Minibinder variants against a bacteriophage CI repressor N-terminal domain-containing protein

The target is a bacteriophage CI repressor N-terminal domain-containing protein from Eubacteriales.

Target sequence: MQEGGKGMPITDKIKAAMAVSGKENKDLAQYLNITKQALSNKFNRGSYSVEDLIKIADFTGAMLNLEFEDRTKITFSLDDIRQQ

Starting minibinder sequence: NNMDIYAQLYFFVKKMQKRMKKKVRELEKEKGVKVKAEMRLKYLGKLLKRLAEIFMKNGGVSPEMEPEVKRLIEETAREAVRVAIETGDVEPQ

A model of the two together, with the target as the first chain:
Amino acid sequence: MQEGGKGMPITDKIKAAMAVSGKENKDLAQYLNITKQALSNKFNRGSYSVEDLIKIADFTGAMLNLEFEDRTKITFSLDDIRQQ
Amino acid sequence: NNMDIYAQLYFFVKKMQKRMKKKVRELEKEKGVKVKAEMRLKYLGKLLKRLAEIFMKNGGVSPEMEPEVKRLIEETAREAVRVAIETGDVEPQ
């Protein structure tokens, strides 16, 4: 059985981003082109590819950055996955 | 507290979402309008981001937040309805 209210640390952050952006899990599953059950499995395992995180950031309207101590930022975006 | 801060943020935001929805519906009834979904979602998104910032700065929920939270909800809801009326982003009656 799964920890519904207390999950993996990465999943908690993703769910918070979803809530802050007003997005629903069903629409995320559709955006990722996976089933709702597959998304639930990702939430429970807490395992995400970099591609997953890039897509989730785009879906929620967030920025996915590597930020250095001097505040230099390197941003990952959909362009890093898809051919335009 | 057993729940991490991001799980707490999730529940806080969901509660604030309900409060904003309620305030917008009250103002719609008062003004005799119904704001289009696109406009409602735009202002909800602005509000939730501001409230998330307040929550994270405070490190959680506290009673001292409530006056500012209440004010932001009311101001944002009033602005959403006012702008929707001015721009015609309301449903036909």

All structures and outcomes here are computed predictions rather than measurements, and real binding may differ.

Variant 1. With Leu48Gly, in the binder's second helix, predicted affinity is much higher than for the starting design. The leucine only grazes target Ala19 and Val20, and glycine keeps a faint touch on Val20. The gains come in the binder's first helix: Tyr10 reaches target Ala16, Lys14 meets target Ala19, and Gln17 hydrogen-bonds to that alanine's backbone, although binder Asp4 stops resting against target Asp12. Removing the side chain probably lets the two surfaces settle closer. This becomes the current lead.

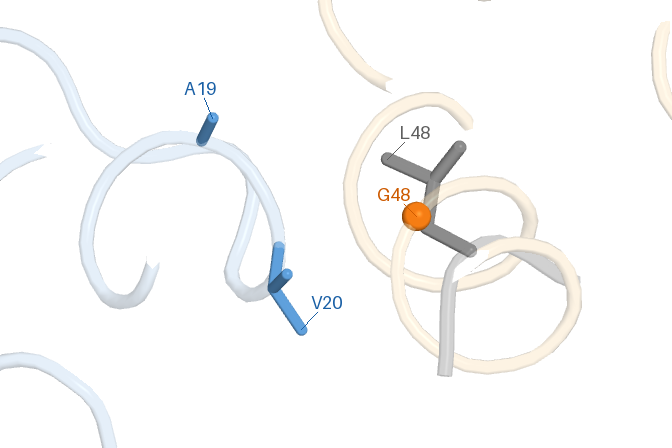
Leu48Gly beside target Ala19 and Val20, with the old side chain in gray, the new residue in orange and target residues in blue. The close-ups each come from a single predicted structure, whose polar contacts are dashed; the text counts only contacts that most of the models share.

Variant 2. Tyr10Phe + Leu41Gln is predicted to bind better than the current lead, and both mutations carry forward. In the first helix, Phe10 covers the same target residues as the tyrosine: Lys15, Ala16 and Ala19. In the second, position 41 trades a nonpolar contact with target Glu24 for a hydrogen bond to the backbone of target Gly22. An amide plausibly suits this polar loop better than leucine, but neither mutation can be credited alone.

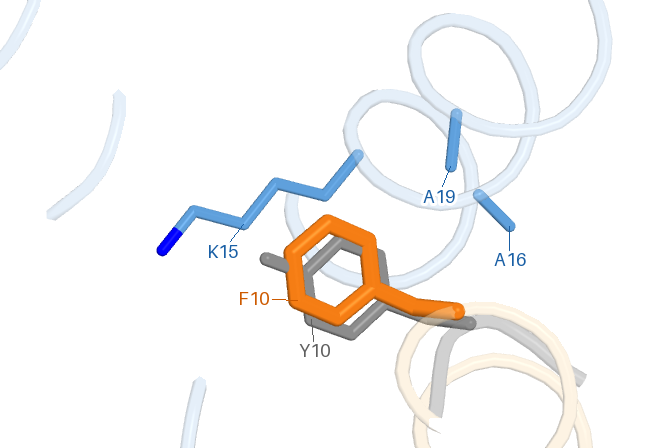
Tyr10Phe with target Lys15, Ala16 and Ala19.

Variant 3. Lys14Arg + Gly48Phe gives much lower predicted affinity, so the current lead stays. Beforehand, binder Lys14 lies against target Ala19 and binder Gly48 skims target Val20. Afterward, the binder cannot be placed reliably, leaving no new contacts to interpret. A phenyl ring may crowd the space opened by removing Leu48, though the arginine could also contribute.

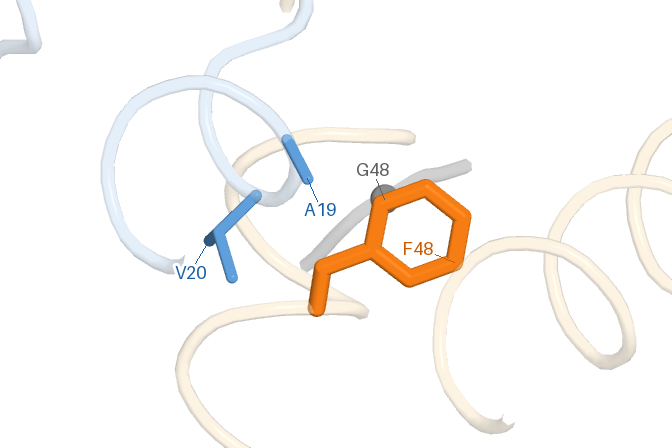
Gly48Phe near target Ala19 and Val20.

Variant 4. Val13Leu + Gly45Tyr is predicted to bind much worse and is dropped. In the first helix, Leu13 keeps the valine's contacts with target Ala19 and Val20. In the second, Gly45 lightly brushes target Val20, Ser21 and Gly22, whereas tyrosine presses on Ser21 and hydrogen-bonds to the backbone of target Gly61. Meanwhile, binder Leu9 and Ala52 lose target Val20, and binder Phe10 loses target Ala16. Either larger side chain could be wedging the interface open.

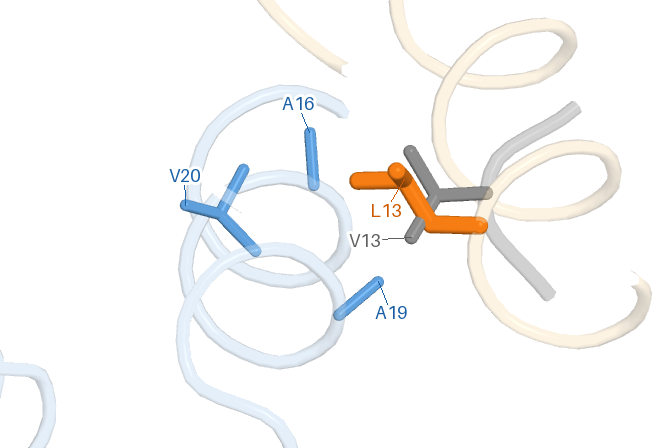
Val13Leu with target Ala16, Ala19 and Val20.

Variant 5. Predicted affinity is lower with Lys49Val, in the second helix, so lysine is retained. The backbone of binder Lys49 hydrogen-bonds to the backbone of target Val20, and with valine only a glancing contact remains. Because that bond belongs to the main chain, the side chain's effect is presumably indirect. Valine branches close to the backbone and is less comfortable in helices, which may disturb the alignment.

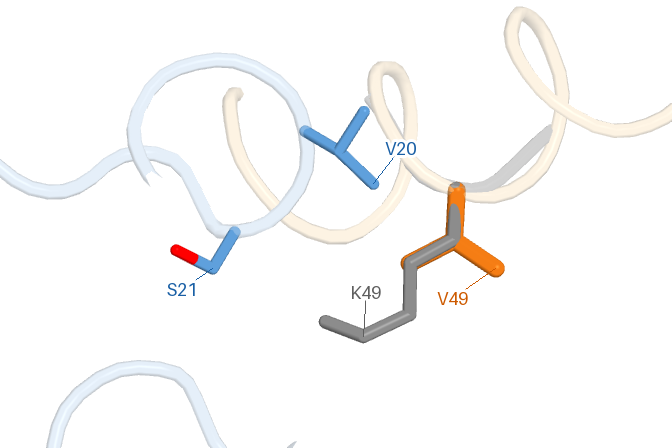
Lys49Val next to target Val20 and Ser21.

Variant 6. Phe10Trp leaves predicted affinity about the same, and the current lead keeps phenylalanine. The larger ring still lies against target Lys15 and Ala16 but gives up Ala19. This part of the target helix appears to accept aromatic rings of different sizes, with no reward for the extra bulk.

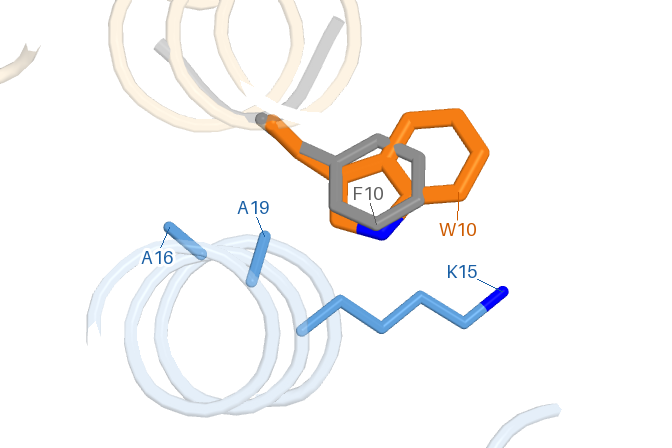
Phe10Trp alongside target Lys15, Ala16 and Ala19.

Variant 7. With Asp4Leu + Lys49Tyr, the binder is predicted to bind much worse, and neither mutation is kept. In the binder's opening loop, Leu4 removes a negative charge near target Asp12 but finds no lasting partner. Tyr49 leans on target Val20 and Ser21 and hydrogen-bonds to the backbone of target Thr60, while the main-chain bond to Val20 disappears. Lys49Val loses that same bond, making it a reasonable suspect, although Leu4 may share the responsibility.

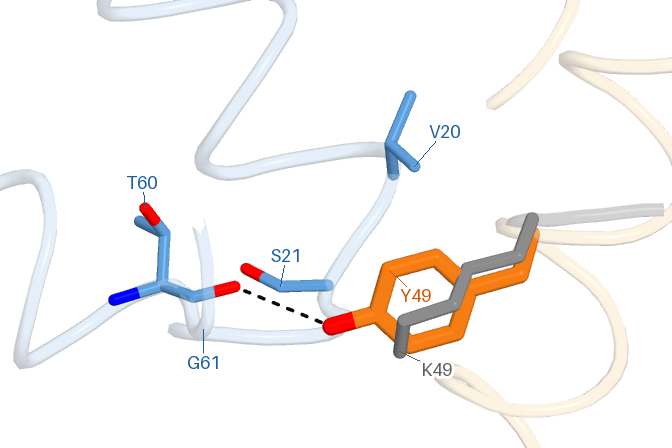
Lys49Tyr with target Val20, Ser21, Thr60 and Gly61.

Variant 8. Phe10Arg + Val13Met sends predicted affinity much lower and is set aside. Arg10 still touches target Lys15 and Ala16, but it loses Ala19 and brings a positive charge close to that lysine. Met13 retains target Ala19 and Val20. Along the first helix, binder Tyr6, Leu9 and Lys14 lose their contacts with target Asp12, Ala16 and Ala19, respectively. Charge repulsion, the longer side chain at position 13, or both may unseat the helix.

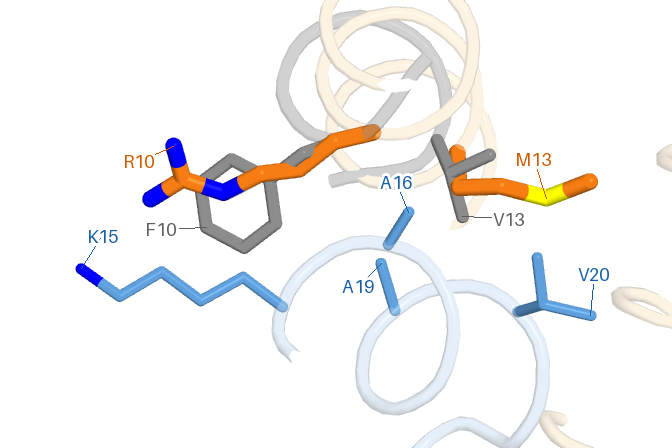
Phe10Arg + Val13Met with target Lys15, Ala16, Ala19 and Val20.

Variant 9. Tyr6Glu + Ala7Lys, both in the first helix, is predicted to bind worse, leaving the current lead in place. Binder Tyr6 spans target Asp12, Lys13 and Ala16; glutamate keeps the first two and forms a salt bridge with Lys13. Position 7 goes from a marginal touch on target Asp12 to a salt bridge with it. However, binder positions 6 and 9 both lose target Ala16. Salt bridges compete with water, and here they may not repay the lost nonpolar contact.

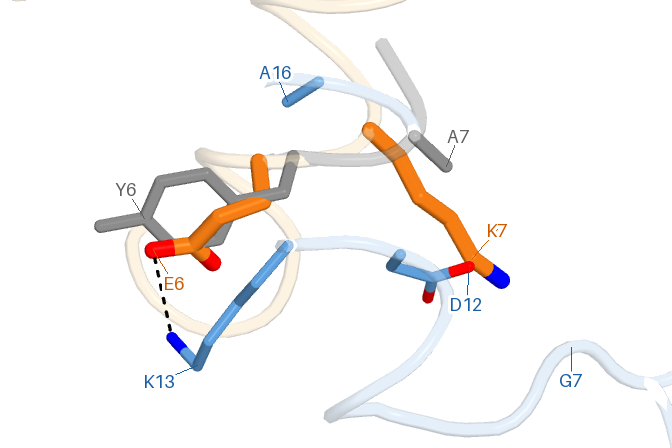
Tyr6Glu + Ala7Lys with target Gly7, Asp12, Lys13 and Ala16.

Variant 10. Arg40Leu makes little difference to predicted affinity and is not adopted. Neither arginine nor leucine at this second-helix position engages the target consistently, which probably explains why swapping a charged side chain for a greasy one matters so little.

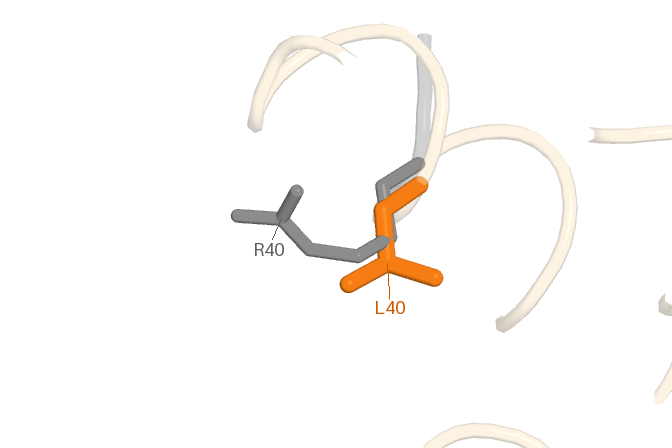
Arg40Leu, with no target residue near enough to be drawn.

Variant 11. For Asp4Ser + Ala37Tyr, predicted affinity is higher, and this variant becomes the current lead. Ser4 hydrogen-bonds to target Asp12, where the aspartate had put two negative charges side by side. In the second helix, Ala37 has no regular partner, but tyrosine reaches target Lys26 and Asp27 and hydrogen-bonds to the latter. Binder Gln41 also gains a hydrogen bond to target Glu24. Both mutations make chemical sense, and their contributions cannot be separated.

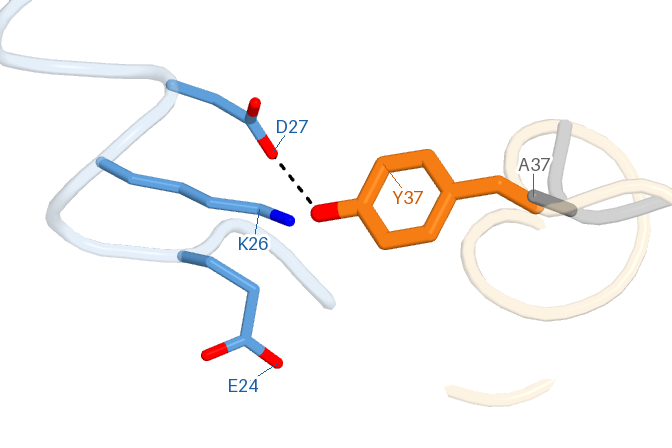
Ala37Tyr with target Glu24, Lys26 and Asp27.

Variant 12. Ser4Phe + Tyr6Lys is predicted to bind much worse and goes no further. In the current lead, Ser4 hydrogen-bonds to target Asp12, and Tyr6 rests against target Asp12 and Lys13. The mutated binder's placement is too uncertain to read contacts from. Chemistry offers only a guess: a phenylalanine side chain cannot make the serine's hydrogen bond, and a lysine might be repelled by target Lys13.

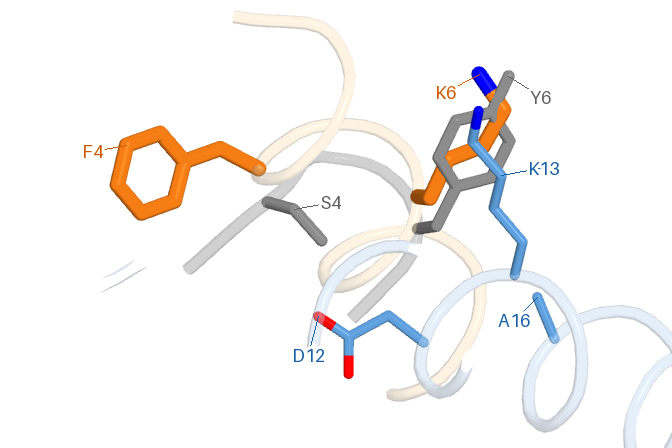
Ser4Phe + Tyr6Lys with target Asp12, Lys13 and Ala16.

Variant 13. Predicted affinity holds roughly steady with Gln41Glu, so glutamine stays. Its hydrogen bonds to target Gly22 and Glu24 give way to a salt bridge with target Lys23, and the new negative charge sits near target Asp27. Binder Lys21 gains a salt bridge with target Glu24, while binder Tyr37 switches from packing against target Lys26 to hydrogen-bonding with it. The gains and losses seem to cancel.

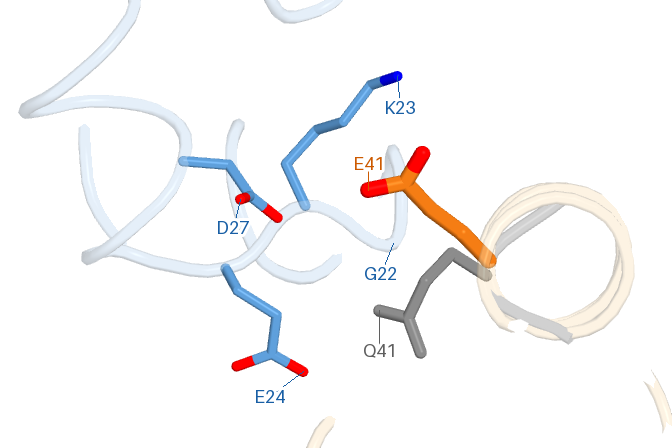
Gln41Glu among target Gly22, Lys23, Glu24 and Asp27.

Variant 14. Gly45Ser lowers predicted affinity, and the current lead is unchanged. Where glycine just skims target Val20, Ser21 and Gly22, serine sits against Ser21 and hydrogen-bonds to its backbone. Two helical turns away, however, binder Tyr37 loses its packing against target Lys26 and Asp27. Even a small side chain here may shift the second helix enough to outweigh a new hydrogen bond.

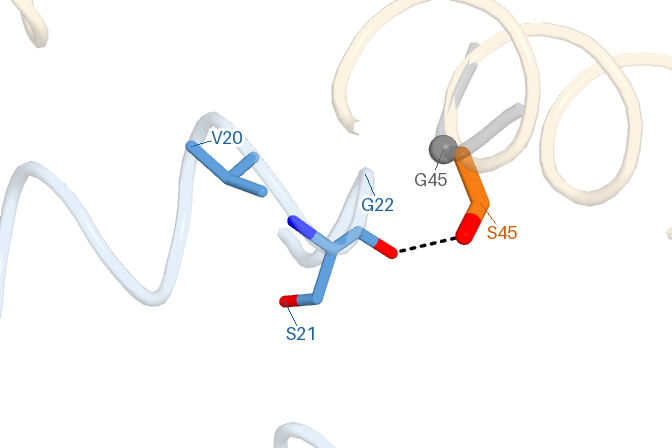
Gly45Ser beside target Val20, Ser21 and Gly22.

Variant 15. Lys21Arg + Lys23Leu, in the binder's first helix, is predicted to bind about as well as the current lead and is not carried forward. Binder Lys21 has only a slight contact with target Glu24, which arginine does not maintain. Binder position 23 has no persistent contact as either lysine or leucine. Both appear peripheral to the interface.

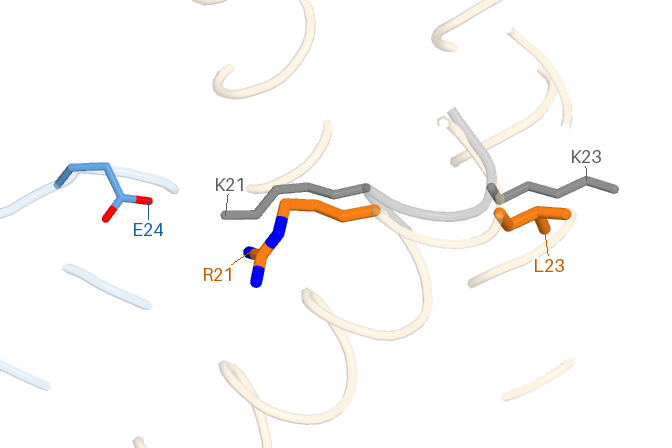
Binder mutations Lys21Arg + Lys23Leu with target Glu24.

Variant 16. With Gly48Tyr, predicted affinity is much lower, and glycine remains. Tyrosine turns a faint touch on target Val20 into fuller contact with Val20 and Gly22. The first helix pays for it: binder Phe10 loses target Ala16, binder Val13 loses target Val20, and binder Lys14 loses target Ala19, though binder Tyr6 picks up target Ala16. This single mutation supports the reading of variants 1 and 3, that bulk at position 48 keeps the neighboring helix from seating.

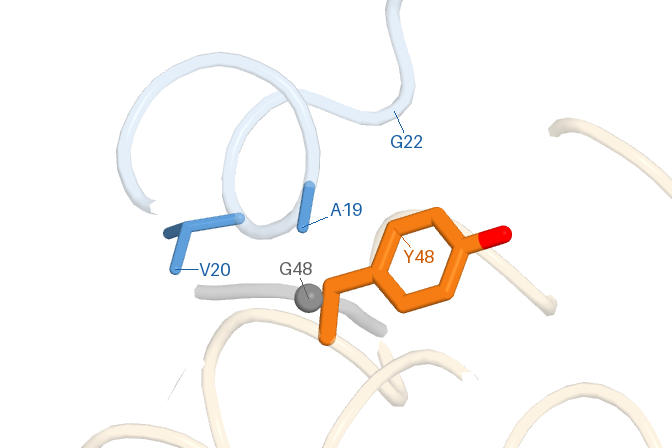
Gly48Tyr with target Ala19, Val20 and Gly22.

Variant 17. Ile5Leu + Phe10Tyr leaves predicted affinity essentially unchanged, so the current lead stands. Position 5, early in the first helix, has no stable contact with the target in either form. Tyr10 covers target Lys15, Ala16 and Ala19 just as phenylalanine does. The hydroxyl therefore seems to matter little, which hints that the gain in variant 2 owes more to Leu41Gln, without isolating it.

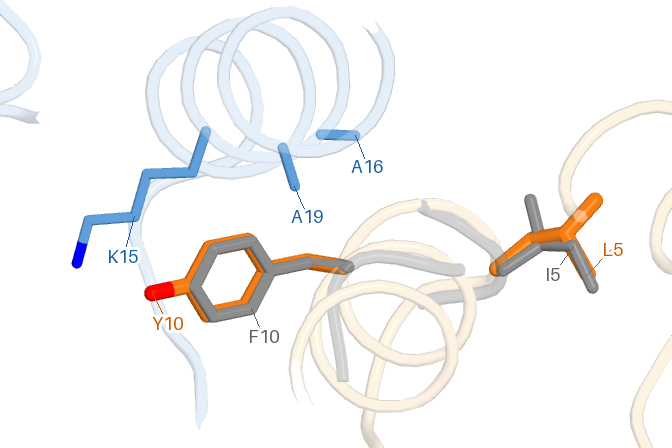
Ile5Leu + Phe10Tyr with target Lys15, Ala16 and Ala19.

Variant 18. Val13Met + Gly45Glu is predicted to bind much worse and is not kept. Met13 preserves the contacts with target Ala19 and Val20, while Glu45 presses on target Ser21, which glycine only brushes. Binder Phe10 loses target Ala16, and binder Lys14 loses both target Ala19 and a salt bridge with target Glu24. New contacts from binder Asn2 to target Lys6 and binder Tyr6 to target Ala16 do not compensate. Crowding at either mutated position is a plausible cause.

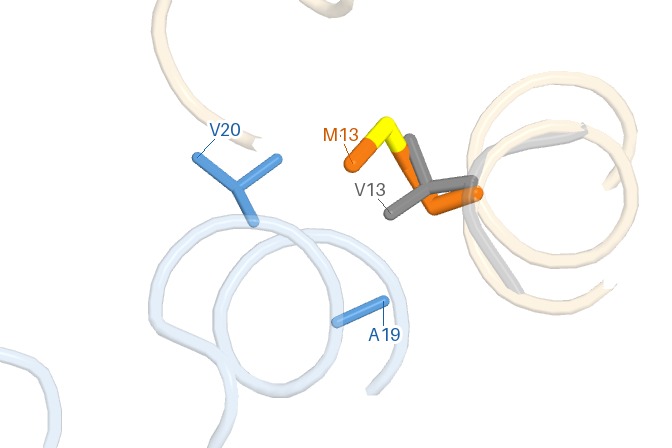
Val13Met next to target Ala19 and Val20.

The best design overall is variant 11, which carries Asp4Ser + Tyr10Phe + Ala37Tyr + Leu41Gln + Leu48Gly. It is predicted to bind much better than the starting design, and its interface is modelled with confidence.

Final sequence: NNMSIYAQLFFFVKKMQKRMKKKVRELEKEKGVKVKYEMRQKYLGKLGKRLAEIFMKNGGVSPEMEPEVKRLIEETAREAVRVAIETGDVEPQ

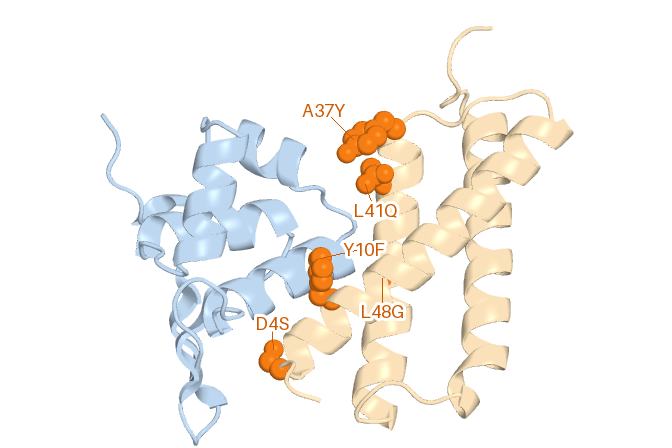
The whole final complex, with the target in pale blue, the binder in pale orange and side chains that differ from the start as orange spheres.

The predictions favor a binder that fits closely over the target's small nonpolar patch of Ala16, Ala19 and Val20. Binder Leu9, Phe10, Val13 and Ala52 supply the hydrophobic surface, and tyrosine or tryptophan serves about as well at position 10. Binder Lys14 and Gln17 add packing and a hydrogen bond at target Ala19. Glycine is preferred at binder positions 45 and 48, apparently because it leaves room, and lysine is preferred to valine at 49.

Around that patch, the predictions favor polar and aromatic partners for the target's charged residues: binder Ser4 for target Asp12, binder Tyr6 across target Asp12 and Lys13, and binder Tyr37 against target Lys26 and Asp27. Glutamine or glutamate at binder position 41 suits the target loop from Gly22 to Glu24.

The clearest thing to avoid is added bulk at binder positions 45 and 48. Larger residues at 13, arginine at 10 and charged replacements for Tyr6 also look unfavorable, although each appears only alongside another mutation. In these predictions, a new hydrogen bond or salt bridge is a poor trade when it comes with looser packing over the central patch.